Swapping side chains on a nanobody against a thiol:disulfide interchange protein

The surface this nanobody covered took in the end of a helix and its following loop, several strand residues, and a second helix with nearby loops from much later in the chain. It belonged to a thiol:disulfide interchange protein from a Gammaproteobacteria bacterium. All structures and effects here came from computational prediction, and real binding may differ.

Target sequence: MKLTRLLCLLILLLTHASLQAADAPENTLRQGLQQLLPGKAPDSITESPLSGVYEVHYGSDIFYVSRDGRYLLQGDLYDLVQKANLTEAKRAVARKVALATVSDADKIIFKGTKTDHIIDVFTDVDCGYCRKLHQQIADYNELGIEIRYLAFPRTGINTESYYKAVSVWCSKDKQTALTRAKQGVKMPRLSCNNTVAEQFALGNQIGVDGTPTLVLADGTVIPGYKPPQELRQLLDEHFAPDRH

Starting nanobody: QVQLQESGGGLVQPGGSLRLSCAASGFNIGLMNVGWFRQAPGKEREFVAASRSIDGSTNYADSVKGRFTISTDNAKNTVYLQMNSLNSGDTAVYYCAAKSIVFSDSLNAEAFYYWGQGTQVTVSS

Predicted complex (target, then binder):
Amino acid sequence: MKLTRLLCLLILLLTHASLQAADAPENTLRQGLQQLLPGKAPDSITESPLSGVYEVHYGSDIFYVSRDGRYLLQGDLYDLVQKANLTEAKRAVARKVALATVSDADKIIFKGTKTDHIIDVFTDVDCGYCRKLHQQIADYNELGIEIRYLAFPRTGINTESYYKAVSVWCSKDKQTALTRAKQGVKMPRLSCNNTVAEQFALGNQIGVDGTPTLVLADGTVIPGYKPPQELRQLLDEHFAPDRH
Amino acid sequence: QVQLQESGGGLVQPGGSLRLSCAASGFNIGLMNVGWFRQAPGKEREFVAASRSIDGSTNYADSVKGRFTISTDNAKNTVYLQMNSLNSGDTAVYYCAAKSIVFSDSLNAEAFYYWGQGTQVTVSS
């Protein structure tokens, strides 16, 4: 009698648990995500500060989905009390993680005698503003800004700008080769085992869609060219300690 | 099973018109940014047209502006490219491509995640 009633209760609990799991908000949410991300899995799903709204991470892309999977919200979540862009802060962390997969040996680094700030710069040798930035490389370095270049041939793989980038990255003296290429000097066509295609793919993955694109040490993105003094001021303000 | 299948390519005279179709299965194009790319013999794949699902905005390569129109039919889960005033420079394999509306608005081919097999368009002079 007791054992038979316990078994019936266990069967009812298993059927309720199975039904509740099928109707559970997480299962419904994941069904909605399959429509948004067919054949892909998000890196994480966490509840946002807005109750019932879930924050979904896919690489450096962040978006929000309601608990029932019915509504998609794209945009930034600002904390009005802390005066902070919570969404962009998390995008920056994700970009920093992605950029850490590229070793310093695969970047072309220009630095002065002191380094106060390090920035990664996605560059195209044929880009006018990329050339302007590079003409001022000594000014950036004198201001304590270390520039670390990654290749981003805007025209894509197997184009003239791509082959120039490969030739530069395959040179024995990469700094001199990059400088000459950005001056329009014709370079020997070189090939080797290199990461130019992977660096270009990384740029696309983190949302680089133009050059130059500056990425700060915390993963913050500054699209476009900034003069040396303006960039130094921006870096000092951005990394300044908070006041009371 | 995610699939994009282009159709409607063929041989056309200069000044003629074609309408390409791209039937999607395994996902809802209403949740995608969709585009058309083309690749001529001996050239790199290039952007032709894109449509953003979220606001219906469109982008066109300069070489096709005013002649080509991208559109979608969500009920049929299909993307279209209406190509008018065709010239020999339009001869290429045309590819349909898609990415989720949750990803960036980049029009680089590398930013698109789902691709069709392509359909040949030939403009004979």

Numbering runs sequentially along each chain, not by an antibody scheme. At the start, the binder's CDR1 lay against target Q35, L36 and P38. Its CDR3 crossed target L36, L37, F63 and L72 and reached F200 and N204. Every swap was in the binder, and each variant was built on and compared with the best design so far, called the reference.

Variant 1. I54V+I101T scored far below the starting design. In CDR3, I101 had rested against target L36 and L72. Threonine kept the backbone hydrogen bond to target Q74 but lost both greasy contacts, and binder M32 came off target P38. Position 54 in CDR2 had only grazed Q74, so the smaller, more polar residue at 101 was the likelier cause, though neither swap was tested alone.

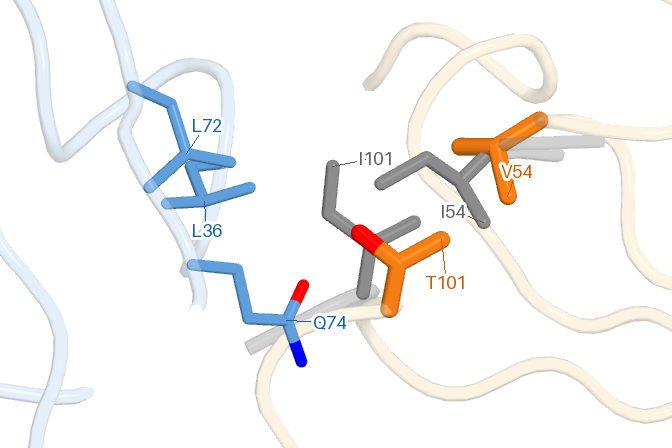
I101T and I54V with target L36, L72 and Q74; close-ups show old side chains in gray, new ones in orange and target residues in blue. Dashes in these pictures mark polar contacts in a single prediction; some don't hold up in repeat predictions, and the text doesn't count them.

Variant 2. L31V+M32I, both in CDR1, underperformed in silico. The shorter V31 still reached target L36 but no longer Q35, and I32 lost methionine's contact with P38. Both new side chains branch close to the backbone, which may have limited their reach. Added CDR3 contacts with target L37 and K40 did not make up the difference.

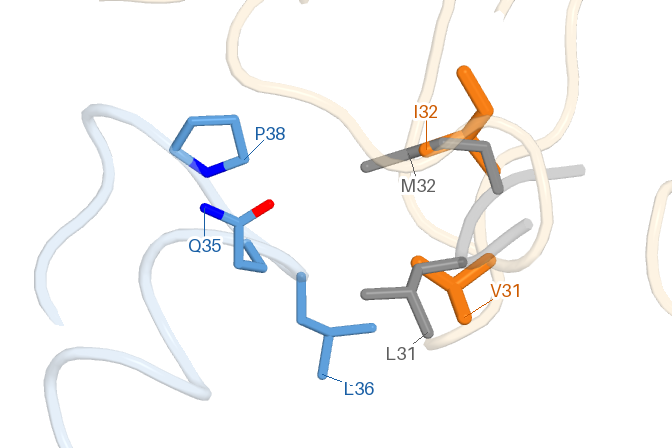
L31V and M32I beside target Q35, L36 and P38.

Variant 3. I54R+S104N was predicted to boost binding and became the reference. S104 in CDR3 had only brushed target D61. N104 hydrogen-bonded to D61 through its own backbone, made another bond to the backbone of target N204, and lay against G207. An asparagine amide suits exposed main-chain groups, and here the residue linked two separate parts of the target. R54 made no lasting contact, so the gain probably came from 104, but both swaps were carried forward.

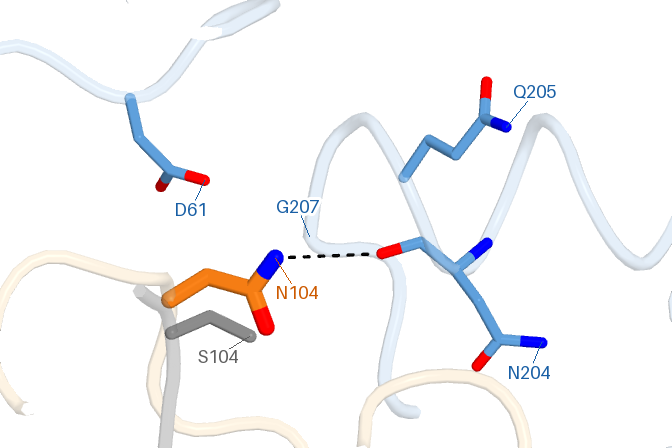
S104N among target D61, N204, Q205 and G207.

Variant 4. F27R+V102P ranked far lower than the reference. Binder F27 had leaned on target P38, while V102 had sat among target L36, F63 and L72. The variant could not be placed reliably, so its contacts were unknown. Arginine put a charge where a ring had been, and proline restricts the backbone and removes its NH donor. Either could have upset the fit.

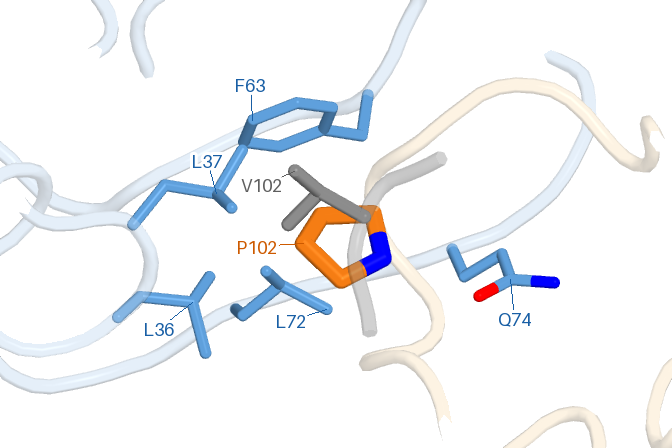
V102P with target L36, L37, F63, L72 and Q74.

Variant 5. N104M+E110I was predicted to diminish binding. Methionine, which has no amide, only skimmed target D61 and Q74, and the hydrogen bonds at 104 disappeared. Further along CDR3, I110 lost the contacts E110 had made with target F200 and N204, and framework E44 left target T159. Extra hydrophobicity apparently did not replace a fitted polar group, although the two swaps shared the result.

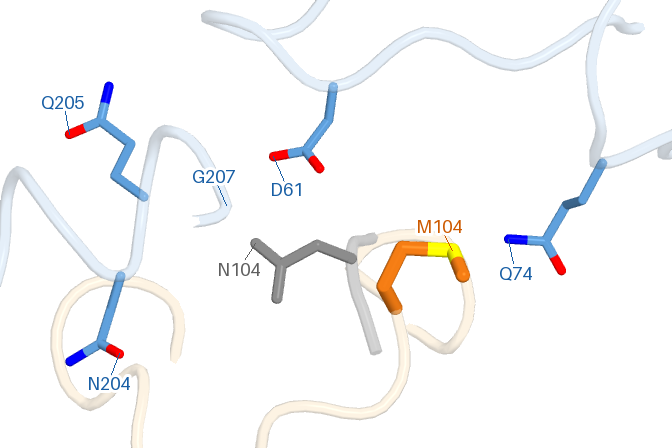
N104M near target D61, Q74, N204, Q205 and G207.

Variant 6. L31F+F103L outperformed the reference in silico, and both swaps were kept. F31 covered the same target residues as leucine had, Q35 and L36. L103 retained target L37 and D61 but gave up Y58. Meanwhile, binder S100 and V102 gained contact with L37, and N104 added a hydrogen bond to the backbone of target Q205, although M32 lost P38. A slimmer residue at 103 may have let CDR3 settle more closely, but the larger ring at 31 could also have contributed.

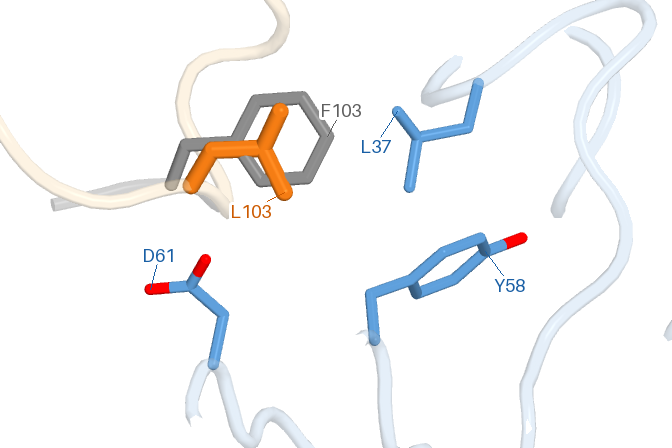
F103L against target L37, Y58 and D61.

Variant 7. With F27I+S100I, the design ranked much lower. In the reference, F27 had touched target P38, and the small S100 in CDR3 had hydrogen-bonded to the backbone of target L36 while resting on L37. No dependable binding mode emerged. Isoleucine at 100 added bulk and removed the hydroxyl, a plausible problem so close to the target's main chain, but the ring at 27 was lost too.

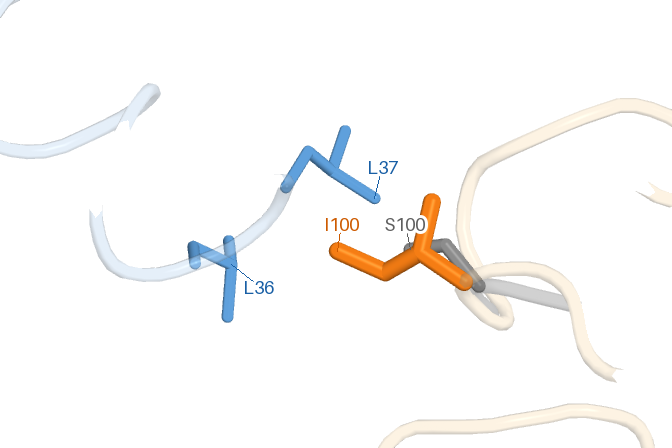
S100I next to target L36 and L37.

Variant 8. V102Y+N104S scored well below the reference. V102 had been surrounded by target L36, L37, F63 and L72, and N104 had bonded to D61, N204 and Q205. The prediction gave no trustworthy arrangement for the new pair. Tyrosine may have been too large for a spot that valine filled, while serine was probably too short to stand in for asparagine.

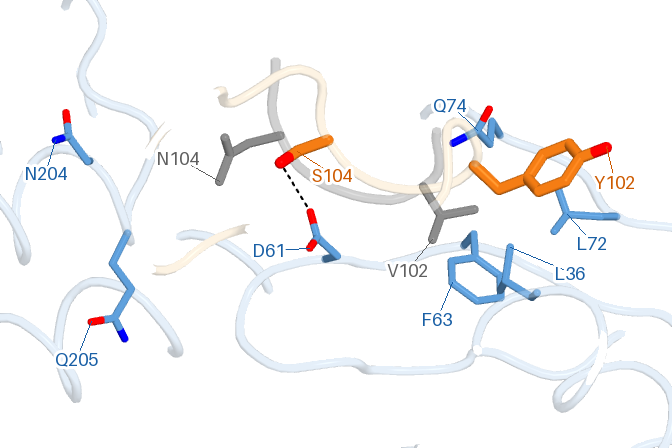
V102Y and N104S with target L36, D61, F63, L72, Q74, N204 and Q205.

Variant 9. S100T+N104D was predicted to diminish binding sharply. These modest-looking swaps hit both residues that bonded to the target backbone around L36 and N204, and the complex could no longer be modelled with confidence. Aspartate resembles asparagine in shape, but it cannot donate a side-chain hydrogen bond, and it would put a negative charge near target D61. Threonine's extra methyl might also have crowded position 100.

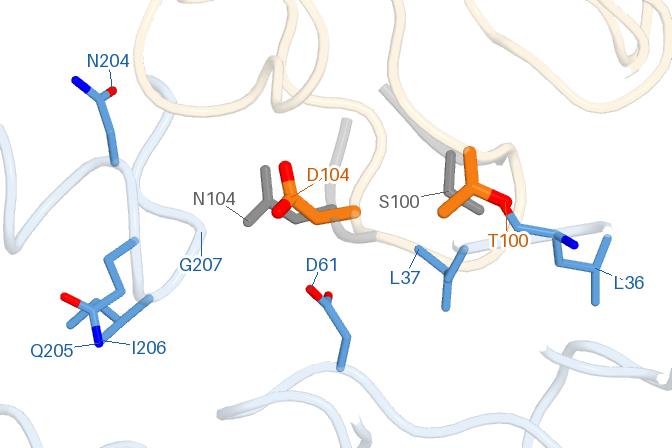
N104D and S100T with target L36, L37, D61 and N204 through G207.

Variant 10. V102Y+L103G underperformed badly in silico. Valine had occupied the target's hydrophobic cluster, and leucine had lain against target L37 and D61. The variant's position was too uncertain to read contacts from. This second setback with Y102 fitted the idea of limited room, but glycine also removed a side chain and probably loosened the loop.

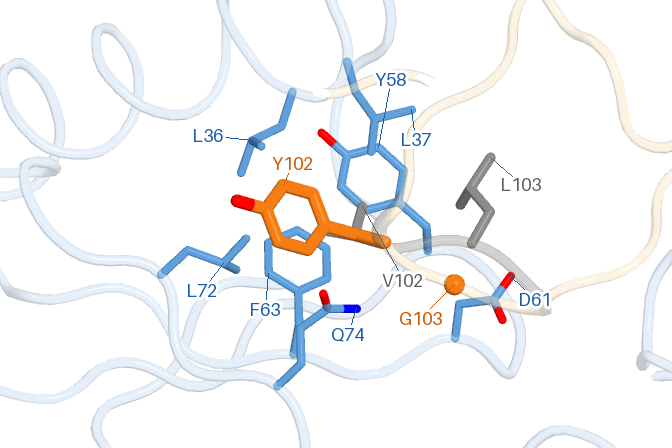
V102Y and L103G, laid onto the earlier design's pose, with target L36, L37, Y58, D61, F63, L72 and Q74.

Variant 11. I101S+L103R ranked far lower. R103 touched target L37, Y58 and D61 and formed a salt bridge with D61. S101 kept the backbone bond to target Q74, the only steady contact I101 had in this reference, while binder Y113 lost target L37. The contacts alone did not explain so large a drop. Partly burying a charge may have been costly, or, as variant 1 suggested, position 101 may have needed hydrophobic bulk.

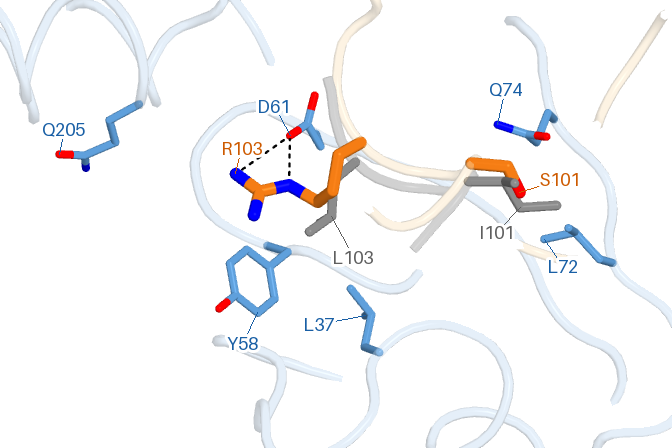
L103R and I101S with target L37, Y58, D61, L72, Q74 and Q205.

Variant 12. S106N+A111L, both in CDR3, scored above the reference and replaced it. S106 had hardly reached target N204, whereas N106 lay on G207 and hydrogen-bonded to the backbone of V208. A111 had made no regular contact, but the longer L111 rested against target N204 and Q205. Together these gains seemed to outweigh the loss of binder N108's bond to N204 and binder E110's contact with F200.

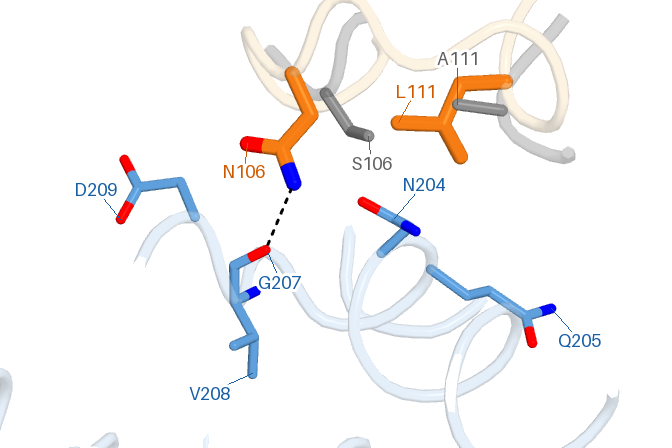
S106N and A111L along target N204, Q205, G207, V208 and D209.

Variant 13. V102S+N104H was predicted to diminish binding greatly. Serine offered little nonpolar surface to the four hydrophobic target residues around V102. Histidine put a bulkier ring where asparagine had fitted against the backbone of target N204 and Q205. With no reliable model of the complex, both explanations remained inferences.

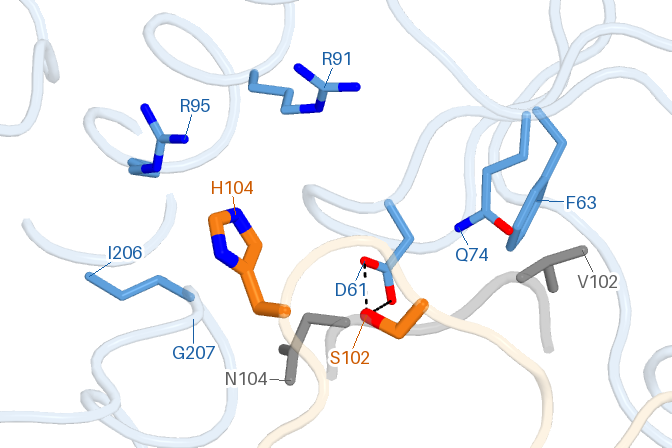
N104H and V102S with target D61, F63, Q74, R91, R95, I206 and G207.

Variant 14. N104S+N106G ranked lower than the reference. S104 kept its backbone bond to target D61 but lost N204, Q205 and G207, and G106 made no lasting contact. Binder E44 also lost a hydrogen bond to target N158. The contacts of binder N108 and E110 that had vanished in variant 12 returned, which suggested they were worth less than those of the two asparagines.

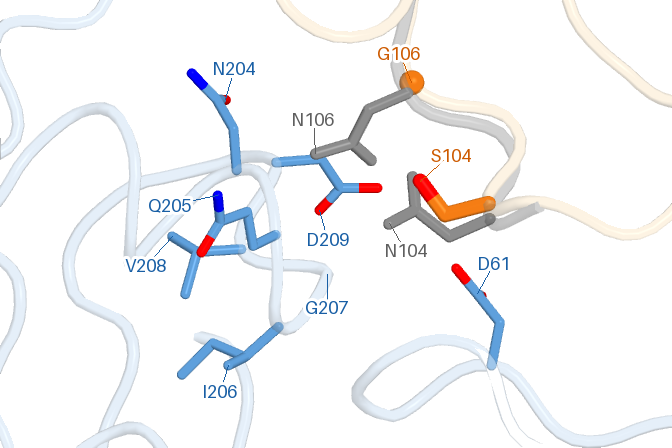
N104S and N106G with target D61 and N204 through D209.

The best design overall was variant 12, carrying L31F+I54R+F103L+S104N+S106N+A111L. It scored far above the start, and its interface was predicted with confidence.

Final nanobody: QVQLQESGGGLVQPGGSLRLSCAASGFNIGFMNVGWFRQAPGKEREFVAASRSRDGSTNYADSVKGRFTISTDNAKNTVYLQMNSLNSGDTAVYYCAAKSIVLNDNLNAELFYYWGQGTQVTVSS

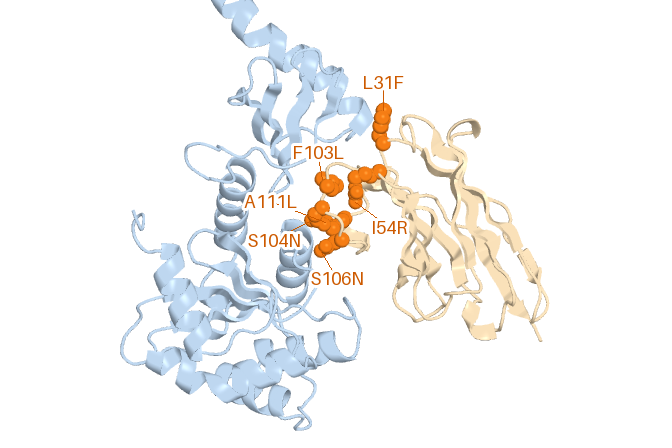
The final complex, with the target in pale blue, the binder in pale orange and side chains that differ from the start as orange spheres.

The predictions favored a binder whose CDR3 served two kinds of surface. For target L36, L37, F63 and L72, they favored medium aliphatic side chains: I101, a compact V102 at the center, and L103. These were flanked by a small S100 bonding to the target backbone, and by F31, M32 and Y114 around target Q35 to P38. For target N204 to V208, they favored asparagines at binder 104 and 106 to bond with the main chain, with L111 covering N204 and Q205.

The changes to avoid, all judged from paired swaps, were small polar residues at 101, proline, tyrosine or serine at 102, glycine or arginine at 103, added bulk at 100, replacing either asparagine, losing the ring at 27, and beta-branched residues at 31 and 32. Even a new salt bridge to target D61 did not rescue a variant that gave up two of the hydrophobic side chains.